The target is a DUF4178 domain-containing protein from Cyclobacteriaceae, possibly a single domain of it.

Target sequence: MRLTFIFLIIILFSGKAFSQKKVEQEKRIKKQDVPEIALDWLQDSFEGRKKVRWYQEISDQGLSFEAKFLWSGKFHSVEFDSLGKIEDVEIEIQQKEIGSETESNILSFLSTEYSEFRIERIQKQYSGDEDDLEEFFEEGEINSLTVRYEIEYIAKTASGNQTFWEGLFDQKGKIISKREIEIRIMDNLIF

Starting minibinder: DEIRISFEDDDDDIYYFRLYYDPDDGQYILIIRKYDRDYREYRYLIILDPDGDLFDYAIERRR

Backbone model:
């Protein structure tokens, strides 16, 4: 009975349009609206990538640009400032791709902070000098890049509430910052 | 113990489902991650009781 019920939930969600209002923070733009410096940087660092989607965001900090693409089987998100200068590269990875000492430190922090947690998504974030970033992604040269892990997880606090979080960890797995992701109730589902 | 399923639909959207049971609260937690064909990421958290009644749900904001 429980397996049949769980299977039905997955089928119903997959087959039905989920009429929930989604909050978008990015506007899709055409390649011609992207600073040439950003286009050139991406072309040099990820040679010949053709299926790239460009976005812009306007915030209190100004205009920024973001490229999203699949490269070597992994989702990439590359952010540029308003002038088209590279800011960072974020790559979704699996937990096993984190070094064992770094992973152990992350898991130790989470298990100390929460009674229960489950990691949902991991992004490896690279930042640093523009040329060092290009050389790393173009040729694999190891240099003075800043590496961080952005981890999204669901956790129970001491009060027992289920909450969704985003944590930023340094290369050794030490917490830099964390924030709770806002949750909104939409419509009831029939189950 | 959890169930994880992934697939690509006819519109090139890629879905990742994770479903598990939370015995402390007596409920199922279903997490759905979707990448659309423009690589926008969506997340859904769905919480159900064992009888299938909806307790709660949330939409993760895209970054």

All structures and binding outcomes here are computed predictions, not measurements.

## Candidate 1

The binder changes A to E at position 58, where the alanine rests against target I183. The candidate is predicted to underperform the parent sequence, which stays. No reliable pose emerges, but a charge may be poorly accommodated beside that hydrophobic side chain.

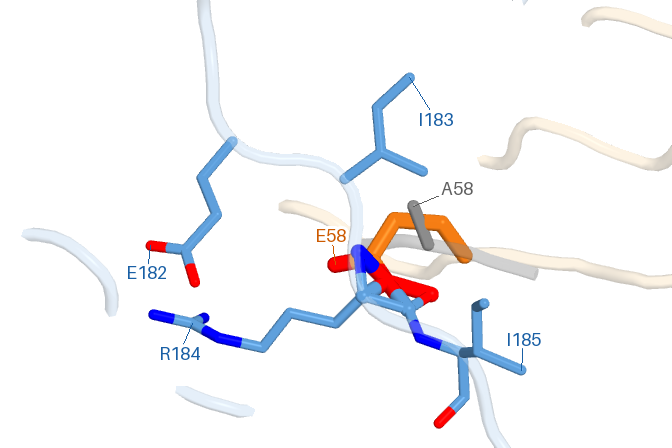
A to E at 58 near target I183 and R184, with the old side chain gray, the new one orange and target residues blue. These views use one predicted model apiece and draw its polar contacts as dashes; the description keeps to bonds found in a majority of the models.

## Candidate 2

The mutations are D to E at position 22 and Y to F at position 35. D22 pairs with target K156 and hydrogen-bonds to Q162, while Y35 touches target F75 and hydrogen-bonds to E92. This should prove an inferior binder and is dropped. Its placement is uncertain; the longer acid or the missing hydroxyl could disrupt those polar contacts.

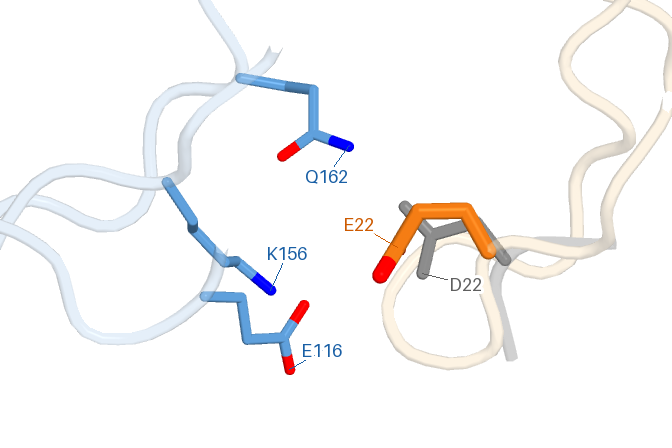
D to E at 22, with target E116, K156 and Q162.

## Candidate 3

Y to E at position 21 accompanies I to Q at position 32. Y21 has no stable target contact, and I32 lies against target F13. Predicted affinity decreases, so neither is kept. The complex is not confidently modelled. Both mutations replace largely hydrophobic strand residues with polar ones, which could harm the fold or the contact with F13.

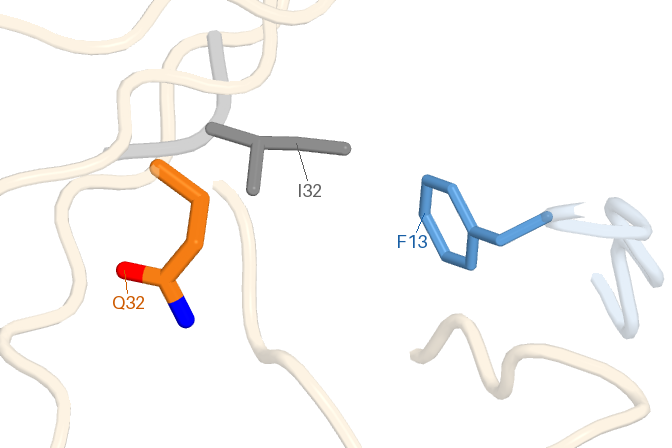
I to Q at 32, with target F13.

## Candidate 4

The binder takes Y to E at position 28, which lacks a consistent target contact, and R to K at position 40, which leans on target Y55. Binding should weaken, and the parent sequence stands. With no dependable pose, the cause is open: lysine may stack less well on Y55, or the fold may miss its tyrosine.

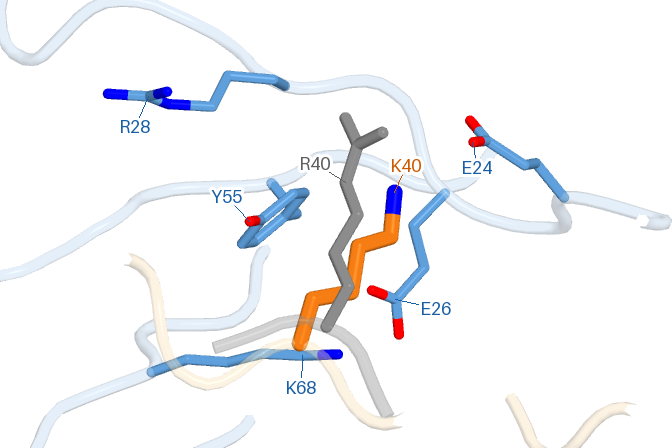
R to K at 40, overlaid on the earlier design's pose, with target E24, R28 and Y55.

## Candidate 5

This candidate combines Y to W at position 20 with L to I at position 54. Y20 contacts target R118, and L54 contacts target N188 and L189. The predicted verdict is a large gain, making this the parent sequence. W20 spans target R118 and I154, while I54 has no lasting contact. The broader ring plausibly buries more surface, though the mutations are not tested separately.

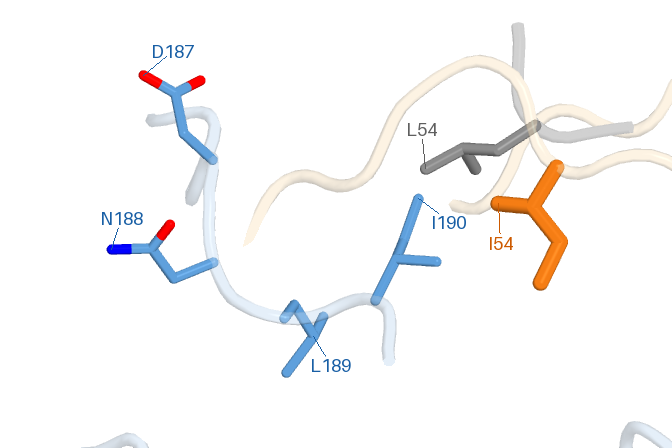
L to I at 54, with target N188, L189 and I190.

## Candidate 6

The mutation is I to L at position 31, which sits against target I154 and F164. It is predicted to match the parent sequence and is not adopted. L31 touches target E120 and F164, suggesting that either aliphatic shape serves here.

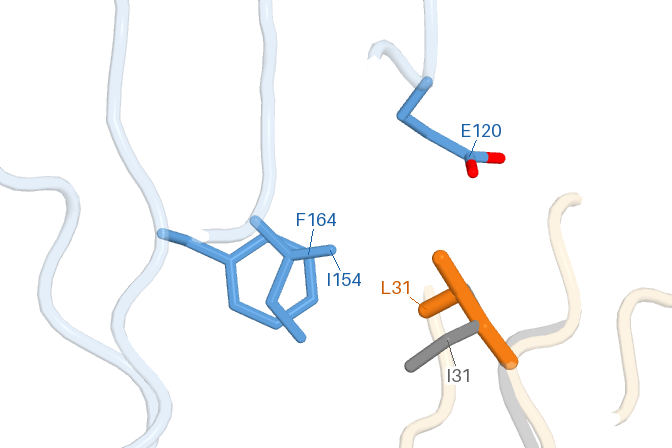
I to L at 31, with target E120, I154 and F164.

## Candidate 7

D to E at position 36 comes with P to V at position 50. D36 only grazes target K22, and the loop residue P50 has no regular target contact. The result is expected to be a far inferior binder and is discarded. No reliable pose results, and the old contacts do not explain the loss. The proline may help shape its loop.

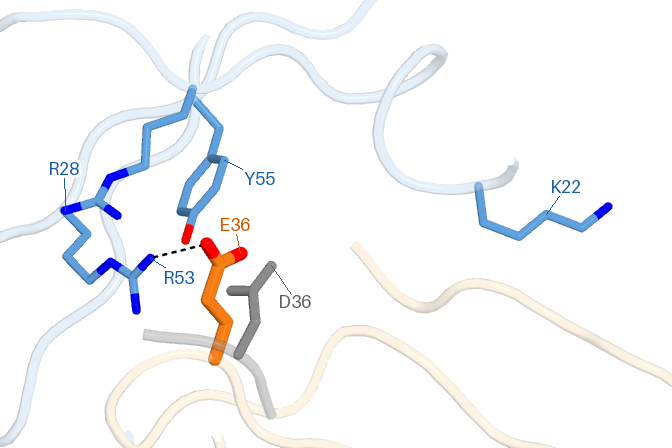
D to E at 36, with target K22, R28, R53 and Y55.

## Candidate 8

The mutations are L to M at position 19 and E to D at position 41. L19 meets target I6, while E41 pairs with target R121 near the acidic E92 and E152. Predicted affinity decreases sharply, and both are dropped. The binder cannot be placed confidently, so a poorer fit against I6 and an awkwardly held charge both remain possible causes.

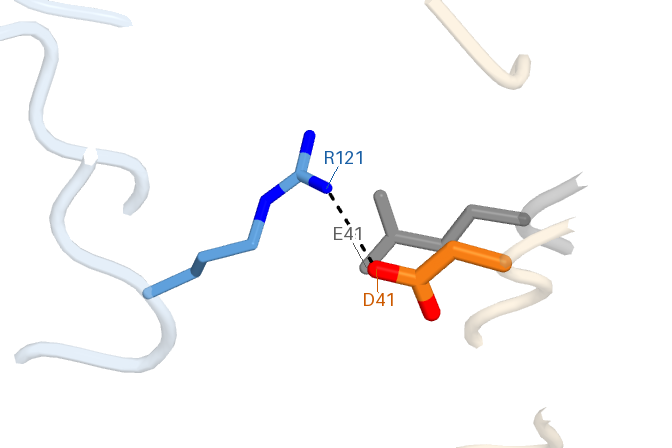
E to D at 41, with target R121.

## Candidate 9

E to D at position 2 joins D to L at position 56. E2 forms a salt bridge with target R118, and D56 has no persistent contact in the parent sequence. Binding should strengthen, and both carry forward. D2 scarcely reaches R118, but L56 nestles against target F18, M186 and L189 and makes a backbone hydrogen bond with M186. Covering this hydrophobic patch is the likelier source of the gain.

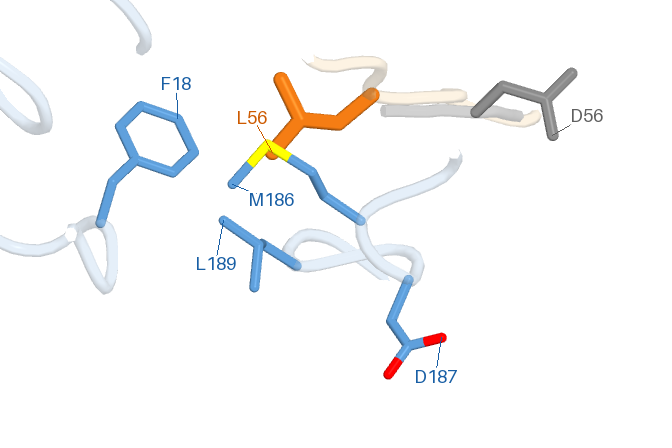
D to L at 56, with target F18, M186 and L189.

## Candidate 10

The binder takes I to H at position 14, which brushes target F75, and I to V at position 31, which contacts target E120 and F164. The computed verdict is a gain, and both are kept. H14 now packs against F75, V31 retains both contacts, and binder D2 pairs with target R118. The ring contact may help, though neither mutation is isolated.

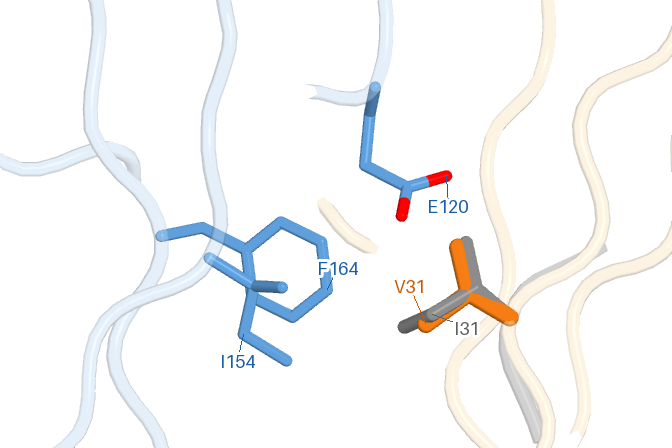
I to V at 31, with target E120, I154 and F164.

## Candidate 11

D to G at position 12 is paired with Y to F at position 16. D12 has no steady partner on the target, and Y16 lightly touches target F75. The pair is predicted to match the parent sequence, which is retained. Neither position changes its contacts, so the carboxylate and hydroxyl appear dispensable.

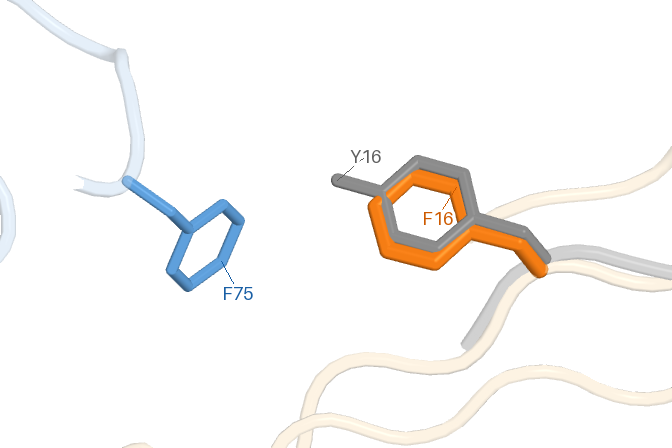
Y to F at 16, with target F75.

## Candidate 12

The mutations are E to S at position 60 and R to Q at position 61. E60 touches target V23, pairs with R184 and shares a backbone hydrogen bond with E182. R61 pairs with target E150 and E166 but lies near R121 and R179. This should prove an equivalent binder and is not kept. Only the backbone bond survives. Exposed salt bridges may be worth little here, or relief from repulsion may offset their loss.

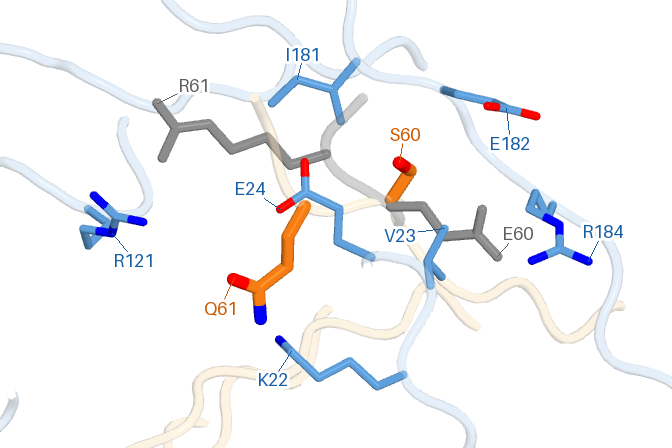
E to S at 60 and R to Q at 61, with target V23, R121, E182 and R184.

## Candidate 13

The binder takes L to P at position 56 and E to P at position 60. L56 covers target F18, M186 and L189, and E60 engages target V23, E182 and R184. Predicted affinity decreases, so both are dropped. P56 keeps its backbone bond and most packing but loses F18. P60 touches target I181 and E182 without the former backbone bond. Proline lacks an amide hydrogen and probably suits this strand pairing poorly.

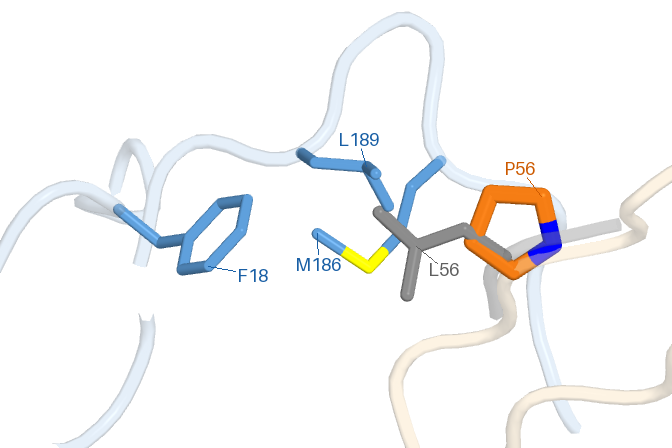
L to P at 56, with target F18, M186 and L189.

## Candidate 14

R to L at position 18 accompanies A to E at position 58. R18 pairs with target E120 and hydrogen-bonds to the I119 backbone, but crowds the like-charged R118. A58 now touches target M186 and makes a backbone bond with R184. Binding should strengthen, and this becomes the parent sequence.

L18 lies against E120, removing the repulsion, and binder R4 takes over the I119 bond. E58 keeps the alanine's contacts and adds a salt bridge to R184. The same mutation alone was unfavorable in candidate 1, so either its surroundings now suit it or L18 outweighs its cost.

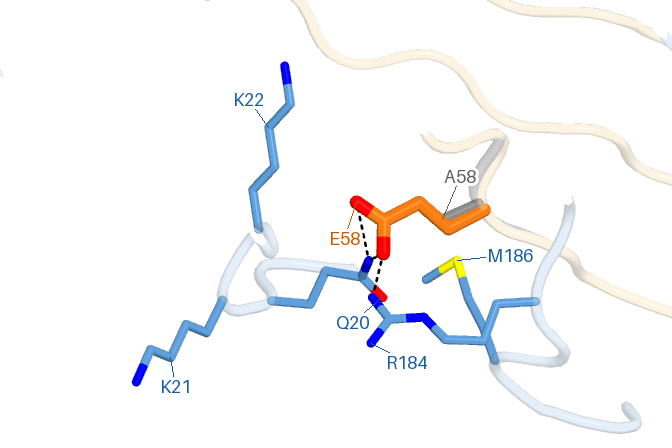
A to E at 58, with target K22, R184 and M186.

## Candidate 15

The mutations are D to N at position 1, which has no regular contact, and E to D at position 58, which engages target R184 and M186. The predicted verdict is neutral, leaving the parent sequence unchanged. N1 stays unengaged. D58 loses the salt bridge but keeps the backbone bond and packing, suggesting that the bridge adds little.

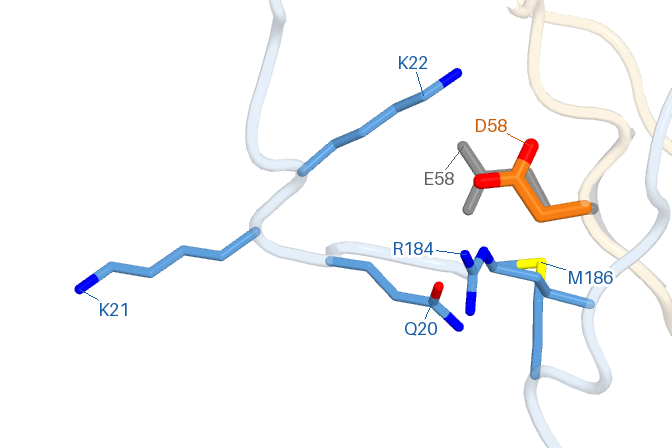
E to D at 58, with target K22, R184 and M186.

## Candidate 16

D to L at position 9 comes with Y to G at position 39. D9 has no lasting contact, while Y39 sits among target K51, R53, K68, F69, L70 and F75. The candidate is predicted to underperform the parent sequence by a wide margin and is discarded. L9 reaches target S14, and G39 makes only a backbone bond to target Y55. Emptying the tyrosine's pocket is the probable cause, although L9 may contribute.

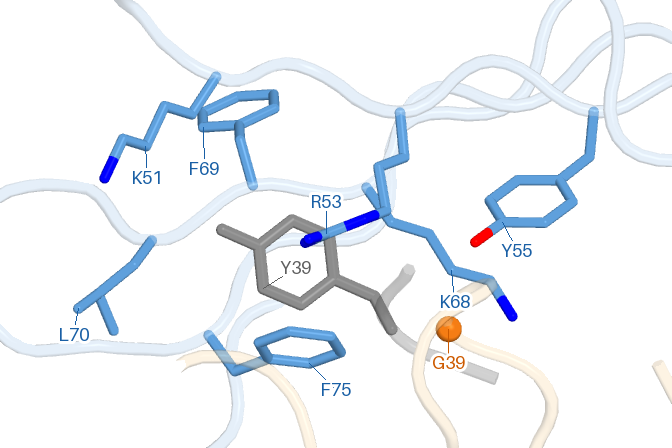
Y to G at 39, with target R53, K68, F69, L70 and F75.

## Candidate 17

The mutation is E to M at position 41, where the glutamate pairs with target R121 but lies near E152. This should prove a superior binder and is kept. M41 makes only slight contact with R121, while binder R62 gains a salt bridge to target E166. Removing a charge beside E152 may be worth more than the lost pairing.

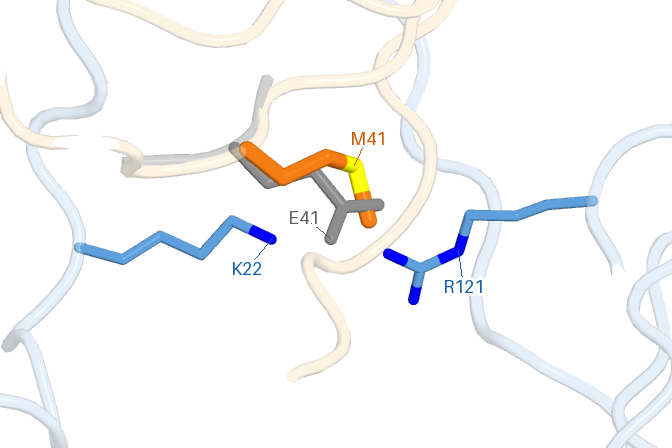
E to M at 41, with target K22 and R121.

## The resulting design

Candidate 17 is the best overall, with a confidently modelled interface and far better predicted binding than the start.

Final sequence: DDIRISFEDDDDDHYYFLLWYDPDDGQYILVIRKYDRDYRMYRYLIILDPDGDIFLYEIERRR

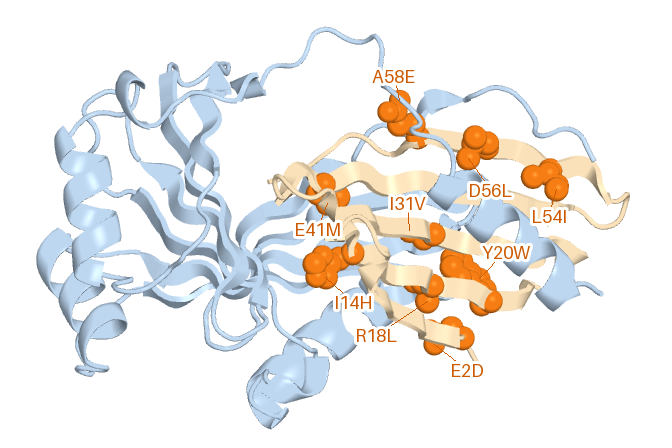
The final complex, with the target pale blue, the binder pale orange and side chains that differ from the start as orange spheres.

## What this target wants

The predictions favor a large aromatic at binder position 39 for the pocket around target L70 and F75, and tryptophan at 20 across target R118 and I154. They favor leucine at 56 against target F18, M186 and L189, with backbone pairing along positions 56 to 60. Hydrophobic binder residues F17, L19, I32, I46, L48 and I54 cover the target's N-terminal helix. Position 31 accepts I, L or V.

Among charged target residues, the predictions favor uncharged side chains at binder positions 18 and 41, where both signs lie close together. Binder acids at 22, 24 and 25 meet target K156, and binder R33, R43 and R63 meet acidic patches. The side-chain salt bridges at 58, 60 and 61 seem dispensable.

The models disfavor prolines in the paired strand, removal of the ring at 39, and polar replacements for hydrophobic strand residues. Most of this evidence comes from paired mutations, so individual assignments remain inferences.